Interviewer: What kind of surface does the binder cover on this target?

Designer: It covers a patch of strands and loops on a DUF2541 domain-containing protein from Vibrionaceae, where hydrophobic side chains lie among lysines and other polar residues. All the structures and outcomes we discuss are computed, with none measured in an experiment.

Interviewer: The target sequence is: MRVLLTFFVIALTFSQPAFAKGWEHLAERRVTYKEDTDRVNINWFNRDIHQIRLKSKQGIINMDSITLHFRDGSKQVTNDLGILLKGKTSRAINVPRHQSRNLRRVTFKYKSVGNQKTDIAGITKRGIVEIQAKRR

The starting design, a minibinder of 76 residues, is: EEFNDNDDDAANGGNDAAPVDLSMAEIRAYVTYMLKEGGTSKFYQPSKKVVRALRRKGETDSPEYKILLSYLRAQQ

The first candidate is Val50→Ile, in the binder's second helix, where valine rests against target Leu85. If we swap it in, does the binder hold on any differently?

Designer: Yes, it is predicted to hold on better. Ile50 meets the same leucine, and its extra carbon probably fills the space between them more fully. The edit is carried forward.

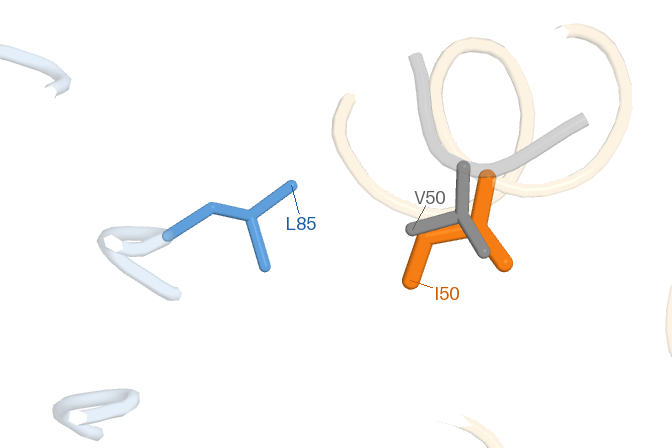
Val50→Ile is shown beside target Leu85, with the old side chain in gray, the new one in orange and the target in blue. Only one of the repeated predictions is pictured each time, with dashes for its possible hydrogen bonds; the description keeps to bonds found in a majority of the models.

Interviewer: Consider Ala29→Ile, in the first helix. The alanine only grazes target Val113, Ile123 and Thr124. Does the edit raise, lower or preserve binding?

Designer: It raises predicted binding over the best design so far. Ile29 settles against target Thr118 and Thr124, although binder Tyr30 loses touch with target Ile60. The larger side chain seems to span a gap that alanine leaves open. This edit stays too.

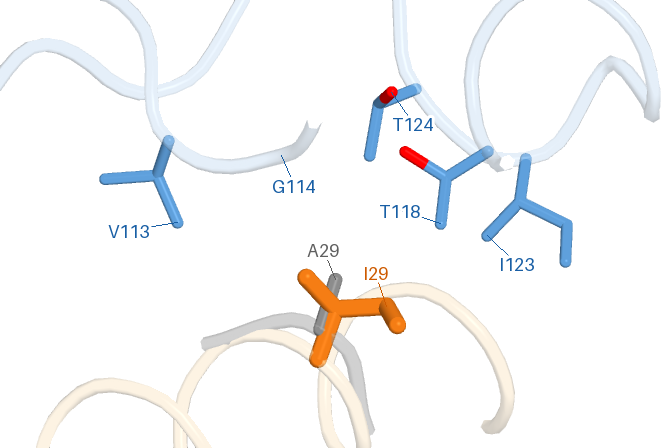
Ala29→Ile is shown with target Val113, Thr118, Ile123 and Thr124.

Interviewer: Binder Lys42, in the second helix, hydrogen-bonds to target Asn62 and lies against target Gly82 and Ile83. Tell me what Lys42→Tyr does to binding.

Designer: It lowers predicted binding sharply, so lysine stays. The candidate cannot be placed reliably on the target, which leaves no new contacts to describe. Perhaps a rigid ring fits poorly where a flexible, positively charged chain lies.

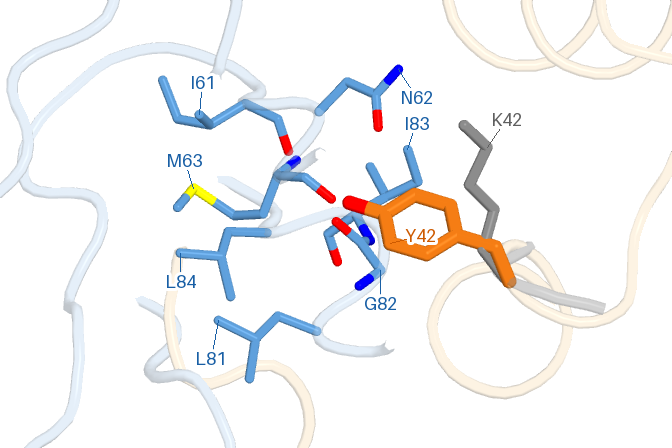
Lys42→Tyr is laid onto the earlier design's pose, near target residues including Asn62, Gly82 and Ile83.

Interviewer: Binder Tyr33, in the first helix, hydrogen-bonds to target Asn62 and presses against both it and target Val113. Can Tyr33→Glu be regarded as beneficial?

Designer: No, it is predicted to be highly detrimental and is dropped. No trustworthy bound arrangement emerges. Glutamate removes the ring's broad surface and puts a charge beside a hydrophobic valine, and either could be costly.

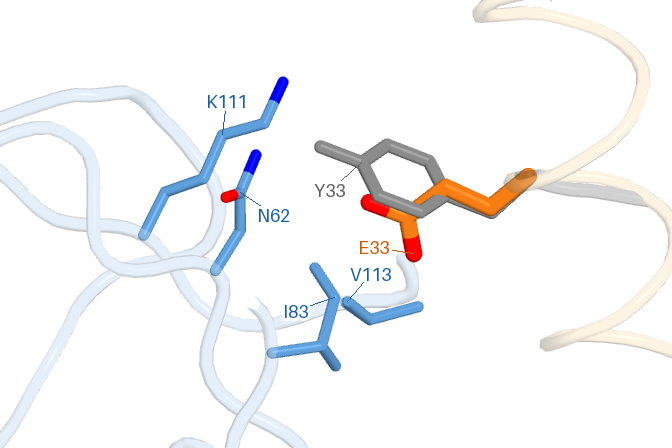
Tyr33→Glu is overlaid on the earlier pose, with target Asn62, Ile83, Lys111 and Val113.

Interviewer: Return to binder Lys42 and its contacts with target Asn62, Gly82 and Ile83. With Lys42→Glu, would the complex be more or less stable?

Designer: Far less stable, by prediction, and the binder's placement is again uncertain. Glutamate reverses the charge and shortens the chain. Since neutral tyrosine also fares badly, the site may favor lysine's long, slender shape, its positive charge, or both. We keep lysine.

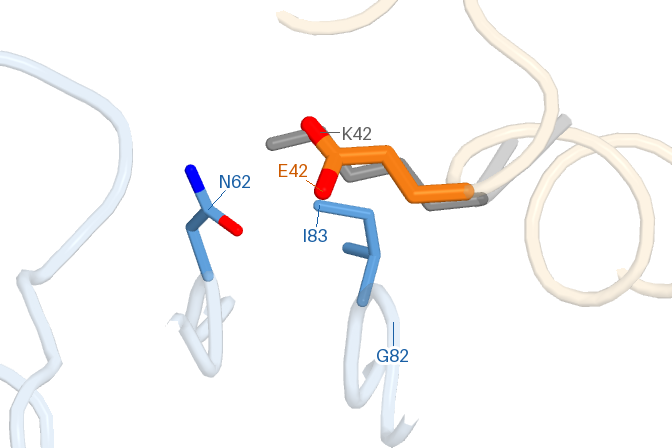
Lys42→Glu is laid onto the earlier pose beside target Asn62, Gly82 and Ile83.

Interviewer: Its neighbor in the helix, Phe43, leans on target Ile83. If we swap in Phe43→Met, does the hold change?

Designer: Yes, the binder is expected to lose much of its hold, with no dependable pose. Methionine is hydrophobic too, so I infer that the flat, rigid shape of the ring matters here. Phenylalanine remains.

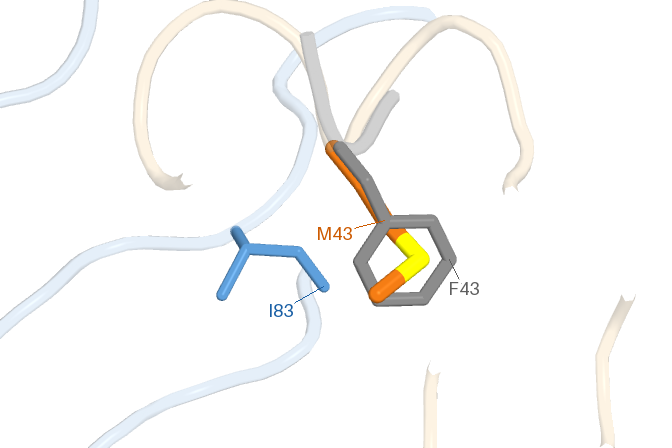
Phe43→Met is superimposed on the earlier pose next to target Ile83.

Interviewer: Consider Leu22→Tyr, in the loop before the first helix, where leucine touches target Ile60 and Lys86. Is binding raised, lowered or preserved?

Designer: Lowered, in the prediction, so leucine stays. Tyr22 lies against target Leu85 and Lys86 and hydrogen-bonds to the latter's backbone, but leaves target Ile60. Binder Ile29 gains contact with target Ile123, and binder Lys49 with target Lys88. However, binder Val20, Asp21 and Ala25 lose their respective contacts with target Leu85, Lys86 and Ile123. Making room for the ring apparently costs its neighbors more than the new contacts return.

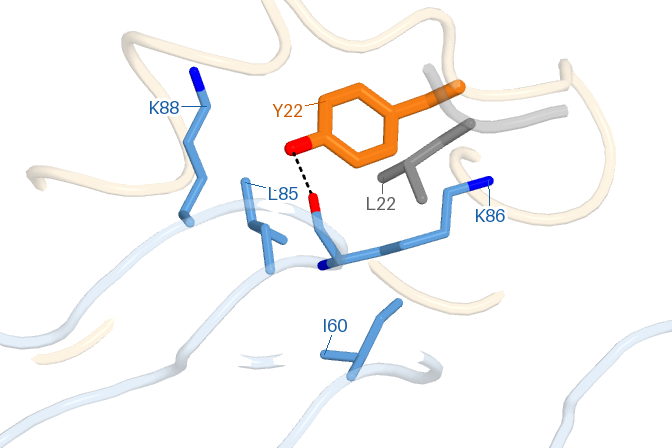
Leu22→Tyr is shown with target Ile60, Leu85, Lys86 and Lys88.

Interviewer: Binder Glu26, in the first helix, forms a salt bridge with target Lys86 and touches target Ile123. Say whether Glu26→Asp raises, lowers or preserves binding.

Designer: It greatly lowers computed binding and gives no reliable placement, so it is set aside. Aspartate keeps the charge but is one carbon shorter. The likely problem is reach, since glutamate can extend to the lysine while its stem covers the isoleucine.

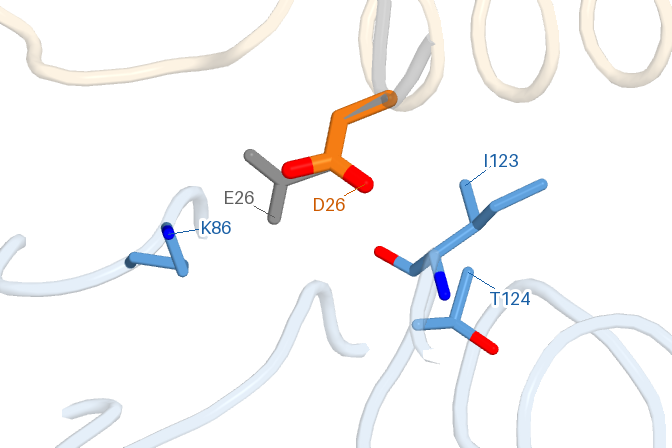
Glu26→Asp is laid onto the earlier pose, with target Lys86, Ile123 and Thr124.

Interviewer: In the second helix, binder Lys49 lies along target Leu85. Can Lys49→Gln be called beneficial for engaging the target?

Designer: Yes, it is predicted to be beneficial, and it joins Ile29 and Ile50 in the best design so far. Gln49 still touches target Leu85, and binder Leu22 now does too, while binder Lys42 loses its hydrogen bond to target Asn62. Removing a positive charge near target Lys88 may ease repulsion without sacrificing the packing.

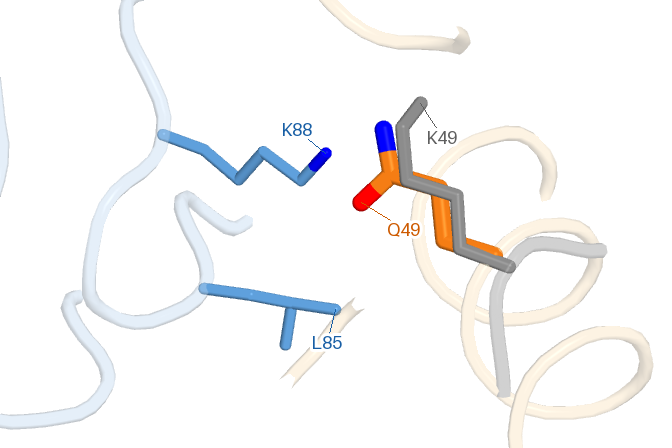
Lys49→Gln is shown beside target Leu85 and Lys88.

Interviewer: Val20, in the binder's loop, also touches target Leu85. If Val20→Trp went in, would the complex be more or less stable?

Designer: Less stable, as modelled, so valine is kept. The binder shifts, and Trp20 only brushes target Lys86 and Lys88. The backbone hydrogen bonds from binder Ala18 to target Lys88 and from binder Asp21 to target Lys86 disappear. Tryptophan is probably too bulky to let the loop lie close.

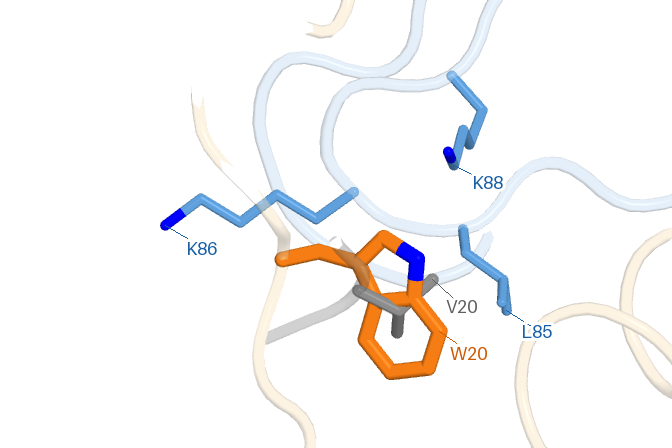
Val20→Trp is shown with target Leu85, Lys86 and Lys88, the old binder laid onto the new pose.

Interviewer: Binder Tyr33 now hydrogen-bonds to target Asn62 and rests on target Lys111 and Val113. Does swapping in Tyr33→Phe change the hold?

Designer: Not really; the predicted hold is about the same, and tyrosine stays. Phe33 lies against those same residues without the hydrogen bond, while binder Lys42 regains its bond to target Asn62 and its contact with target Gly82. Set beside the glutamate result, this suggests that the ring matters more than the hydroxyl.

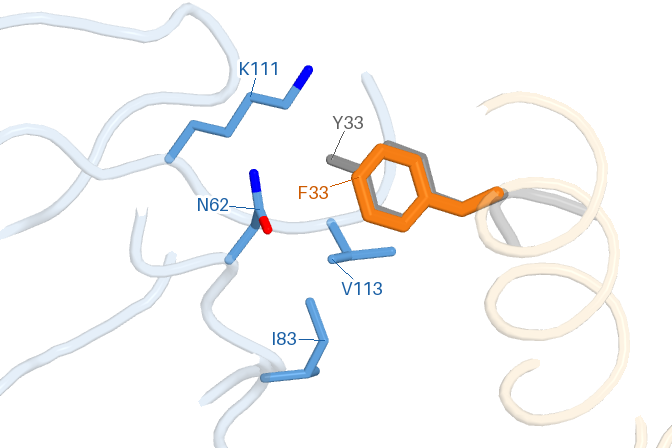
Tyr33→Phe is shown among target Asn62, Ile83, Lys111 and Val113.

Interviewer: Consider Asp7→Glu, in the binder's long opening loop, where aspartate makes no lasting contact with the target. What happens to binding?

Designer: Predicted binding is preserved, and the edit is not taken up. Glu7 finds no steady partner either, so the added length presumably has nothing to act on.

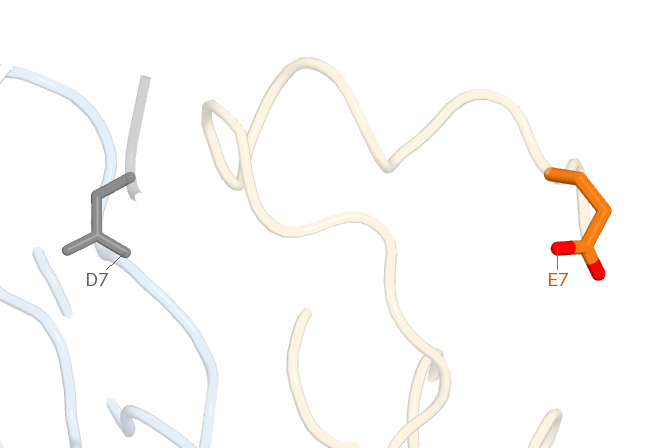
Asp7→Glu is shown with the old binder laid onto the new pose and no target residue close enough to draw.

Interviewer: Binder Asp21, a loop residue, hydrogen-bonds through its backbone to target Lys86. Tell me whether Asp21→Asn raises, lowers or preserves binding.

Designer: It preserves computed binding, so aspartate remains. Asn21 only skims that lysine, which suggests that neither the charge nor this backbone bond is decisive alone.

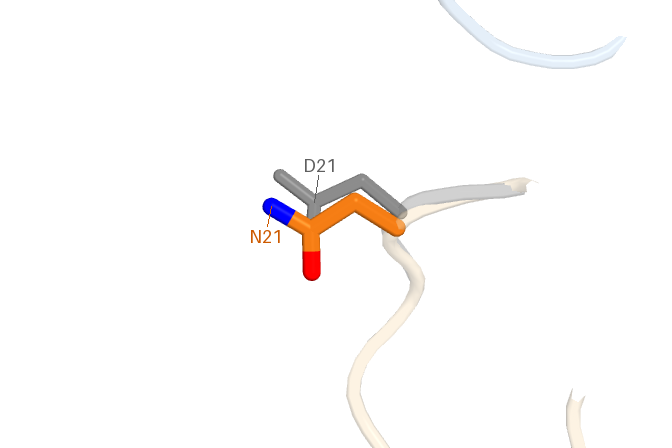
Asp21→Asn is shown with no target residue near enough to draw.

Interviewer: Back at binder Tyr33, with its bond to target Asn62 and its contacts with target Lys111 and Val113, can Tyr33→Trp be regarded as beneficial?

Designer: No, it is predicted to be detrimental and is left out. Trp33 touches target Asn62, Ile83 and Val113, giving up the hydrogen bond and target Lys111. Binder Ile29 picks up target Ile123, while binder Asp21 loses its backbone bond to target Lys86. Since phenylalanine manages without a hydrogen bond, the size and shape of the double ring are the likelier cause.

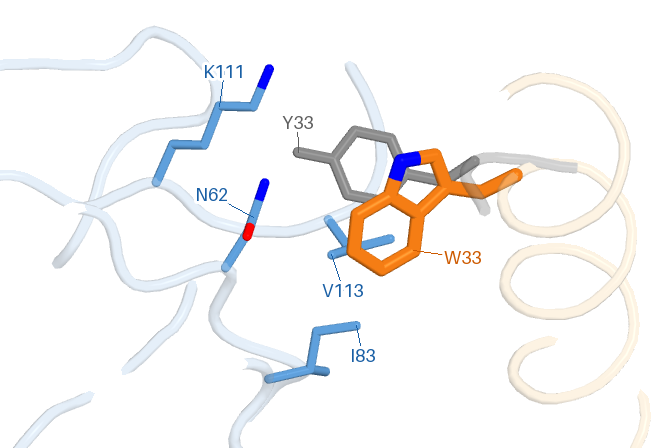
Tyr33→Trp is shown with target Asn62, Ile83, Lys111 and Val113.

Interviewer: Glu2, near the start of the binder's loop, has no regular partner on the target. Would Glu2→Tyr make the complex more or less stable?

Designer: It is predicted to be about equally stable, and glutamate stays. Tyr2 makes no lasting contact, and a ring probably adds little without a surface to cover.

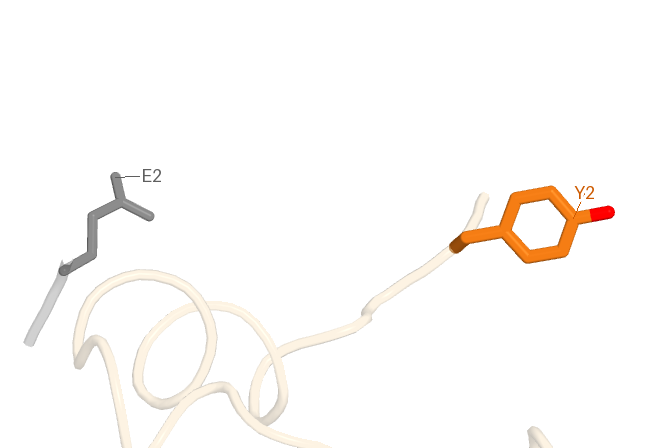
Glu2→Tyr is shown without target residues, the old binder overlaid on the new pose.

Interviewer: Binder Glu1, beside it, also lacks steady contact with the target. If we swap in Glu1→Asp, is the hold any different?

Designer: Not really, by prediction, so the edit is not kept. Asp1 remains unengaged. Binder Lys42 recovers its bond to target Asn62 and its contact with target Gly82, but the contacts don't explain how so distant an edit would cause that.

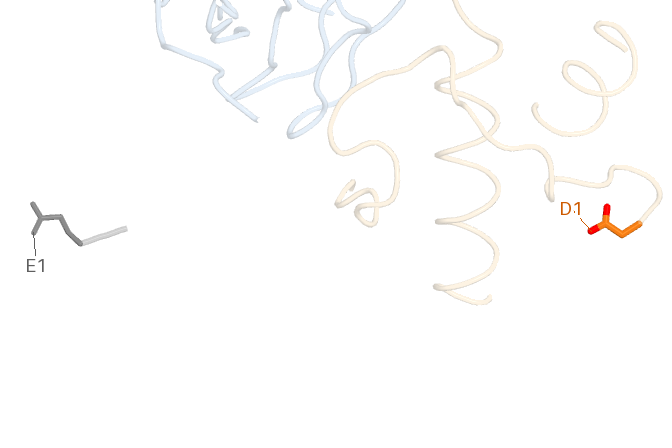
Glu1→Asp is shown with the old binder laid onto the new pose and no target residue in range.

Interviewer: Consider Asp7→Gly, again at a loop position with no persistent target contact. Does it raise, lower or preserve binding?

Designer: It preserves modelled binding, and aspartate stays. Gly7 has no steady partner, though binder Lys42 again bonds to target Asn62 and touches target Gly82. With glutamate and glycine both tolerated, this side chain seems to matter little.

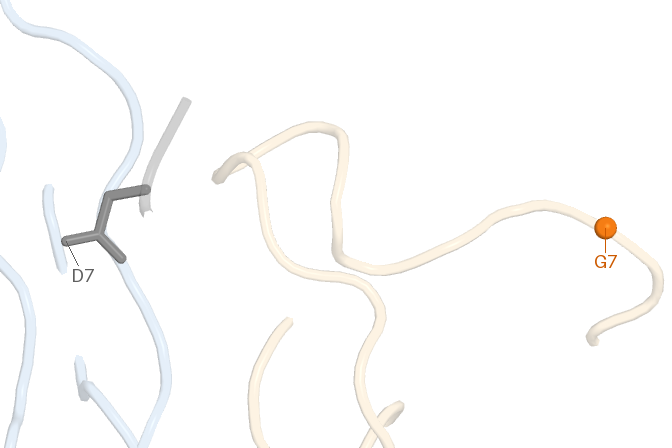
Asp7→Gly is shown without target residues, the old binder superimposed on the new pose.

Interviewer: And Glu2→Asp, where the binder's glutamate has no settled contact with the target? Tell me how binding responds.

Designer: It is expected to stay about the same, so the best design so far stands. Asp2 also makes no lasting contact, which probably explains the result. Binder Lys42 touches target Gly82 with no evident benefit.

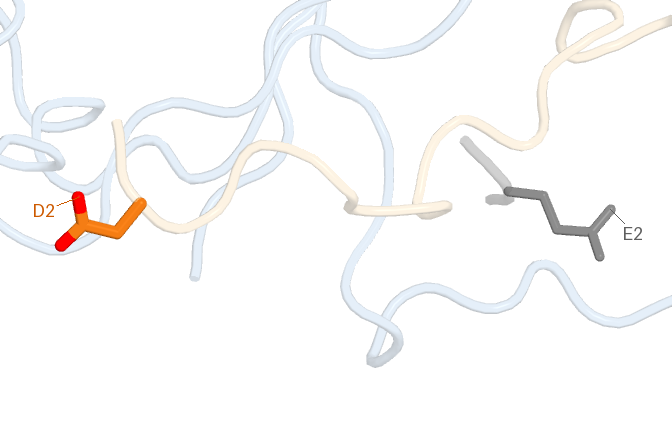
Glu2→Asp is shown with the old binder laid onto the new pose and no target residue close enough to appear.

Interviewer: Which design comes out best overall?

Designer: The one carrying Ala29→Ile, Lys49→Gln and Val50→Ile. It is predicted to bind far better than the start, and its interface is modelled with confidence. Its sequence is: EEFNDNDDDAANGGNDAAPVDLSMAEIRIYVTYMLKEGGTSKFYQPSKQIVRALRRKGETDSPEYKILLSYLRAQQ

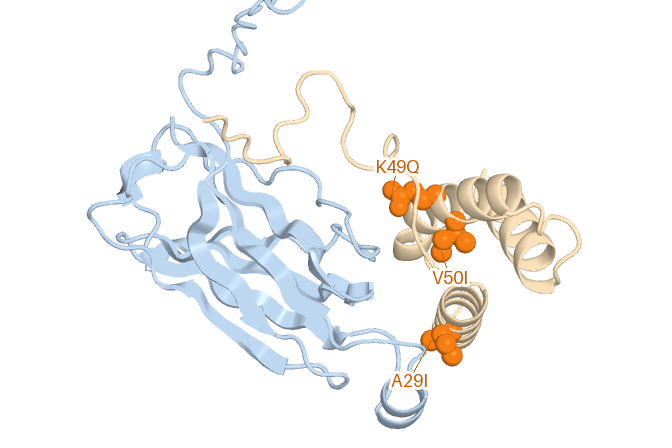
The whole final complex is shown with the target in pale blue, the binder in pale orange and the side chains that differ from the start as orange spheres.

Interviewer: So what does this target want from a binder?

Designer: The predictions favor close, mostly hydrophobic cover of target Ile83 and Leu85. Binder Lys42, Phe43 and Pro46 cover the isoleucine, while binder Val20, Leu22, Tyr30, Pro46, Gln49 and Ile50 surround the leucine. On the binder, isoleucine is preferred to valine at position 50, and neutral glutamine to lysine at 49. Isoleucine also does better than alanine at 29, where it reaches target Thr118 and Thr124.

They also favor a glutamate at binder position 26, long enough to pair with target Lys86, along with tyrosine or phenylalanine at 33, lysine at 42 and phenylalanine at 43. The edits at binder positions 1, 2, 7 and 21 make little predicted difference. What the predictions argue against is putting bulky rings in the binder's loop at 20 or 22, shortening the acid at 26, using glutamate or tryptophan at 33, using tyrosine or glutamate at 42, or trading the ring at 43 for methionine.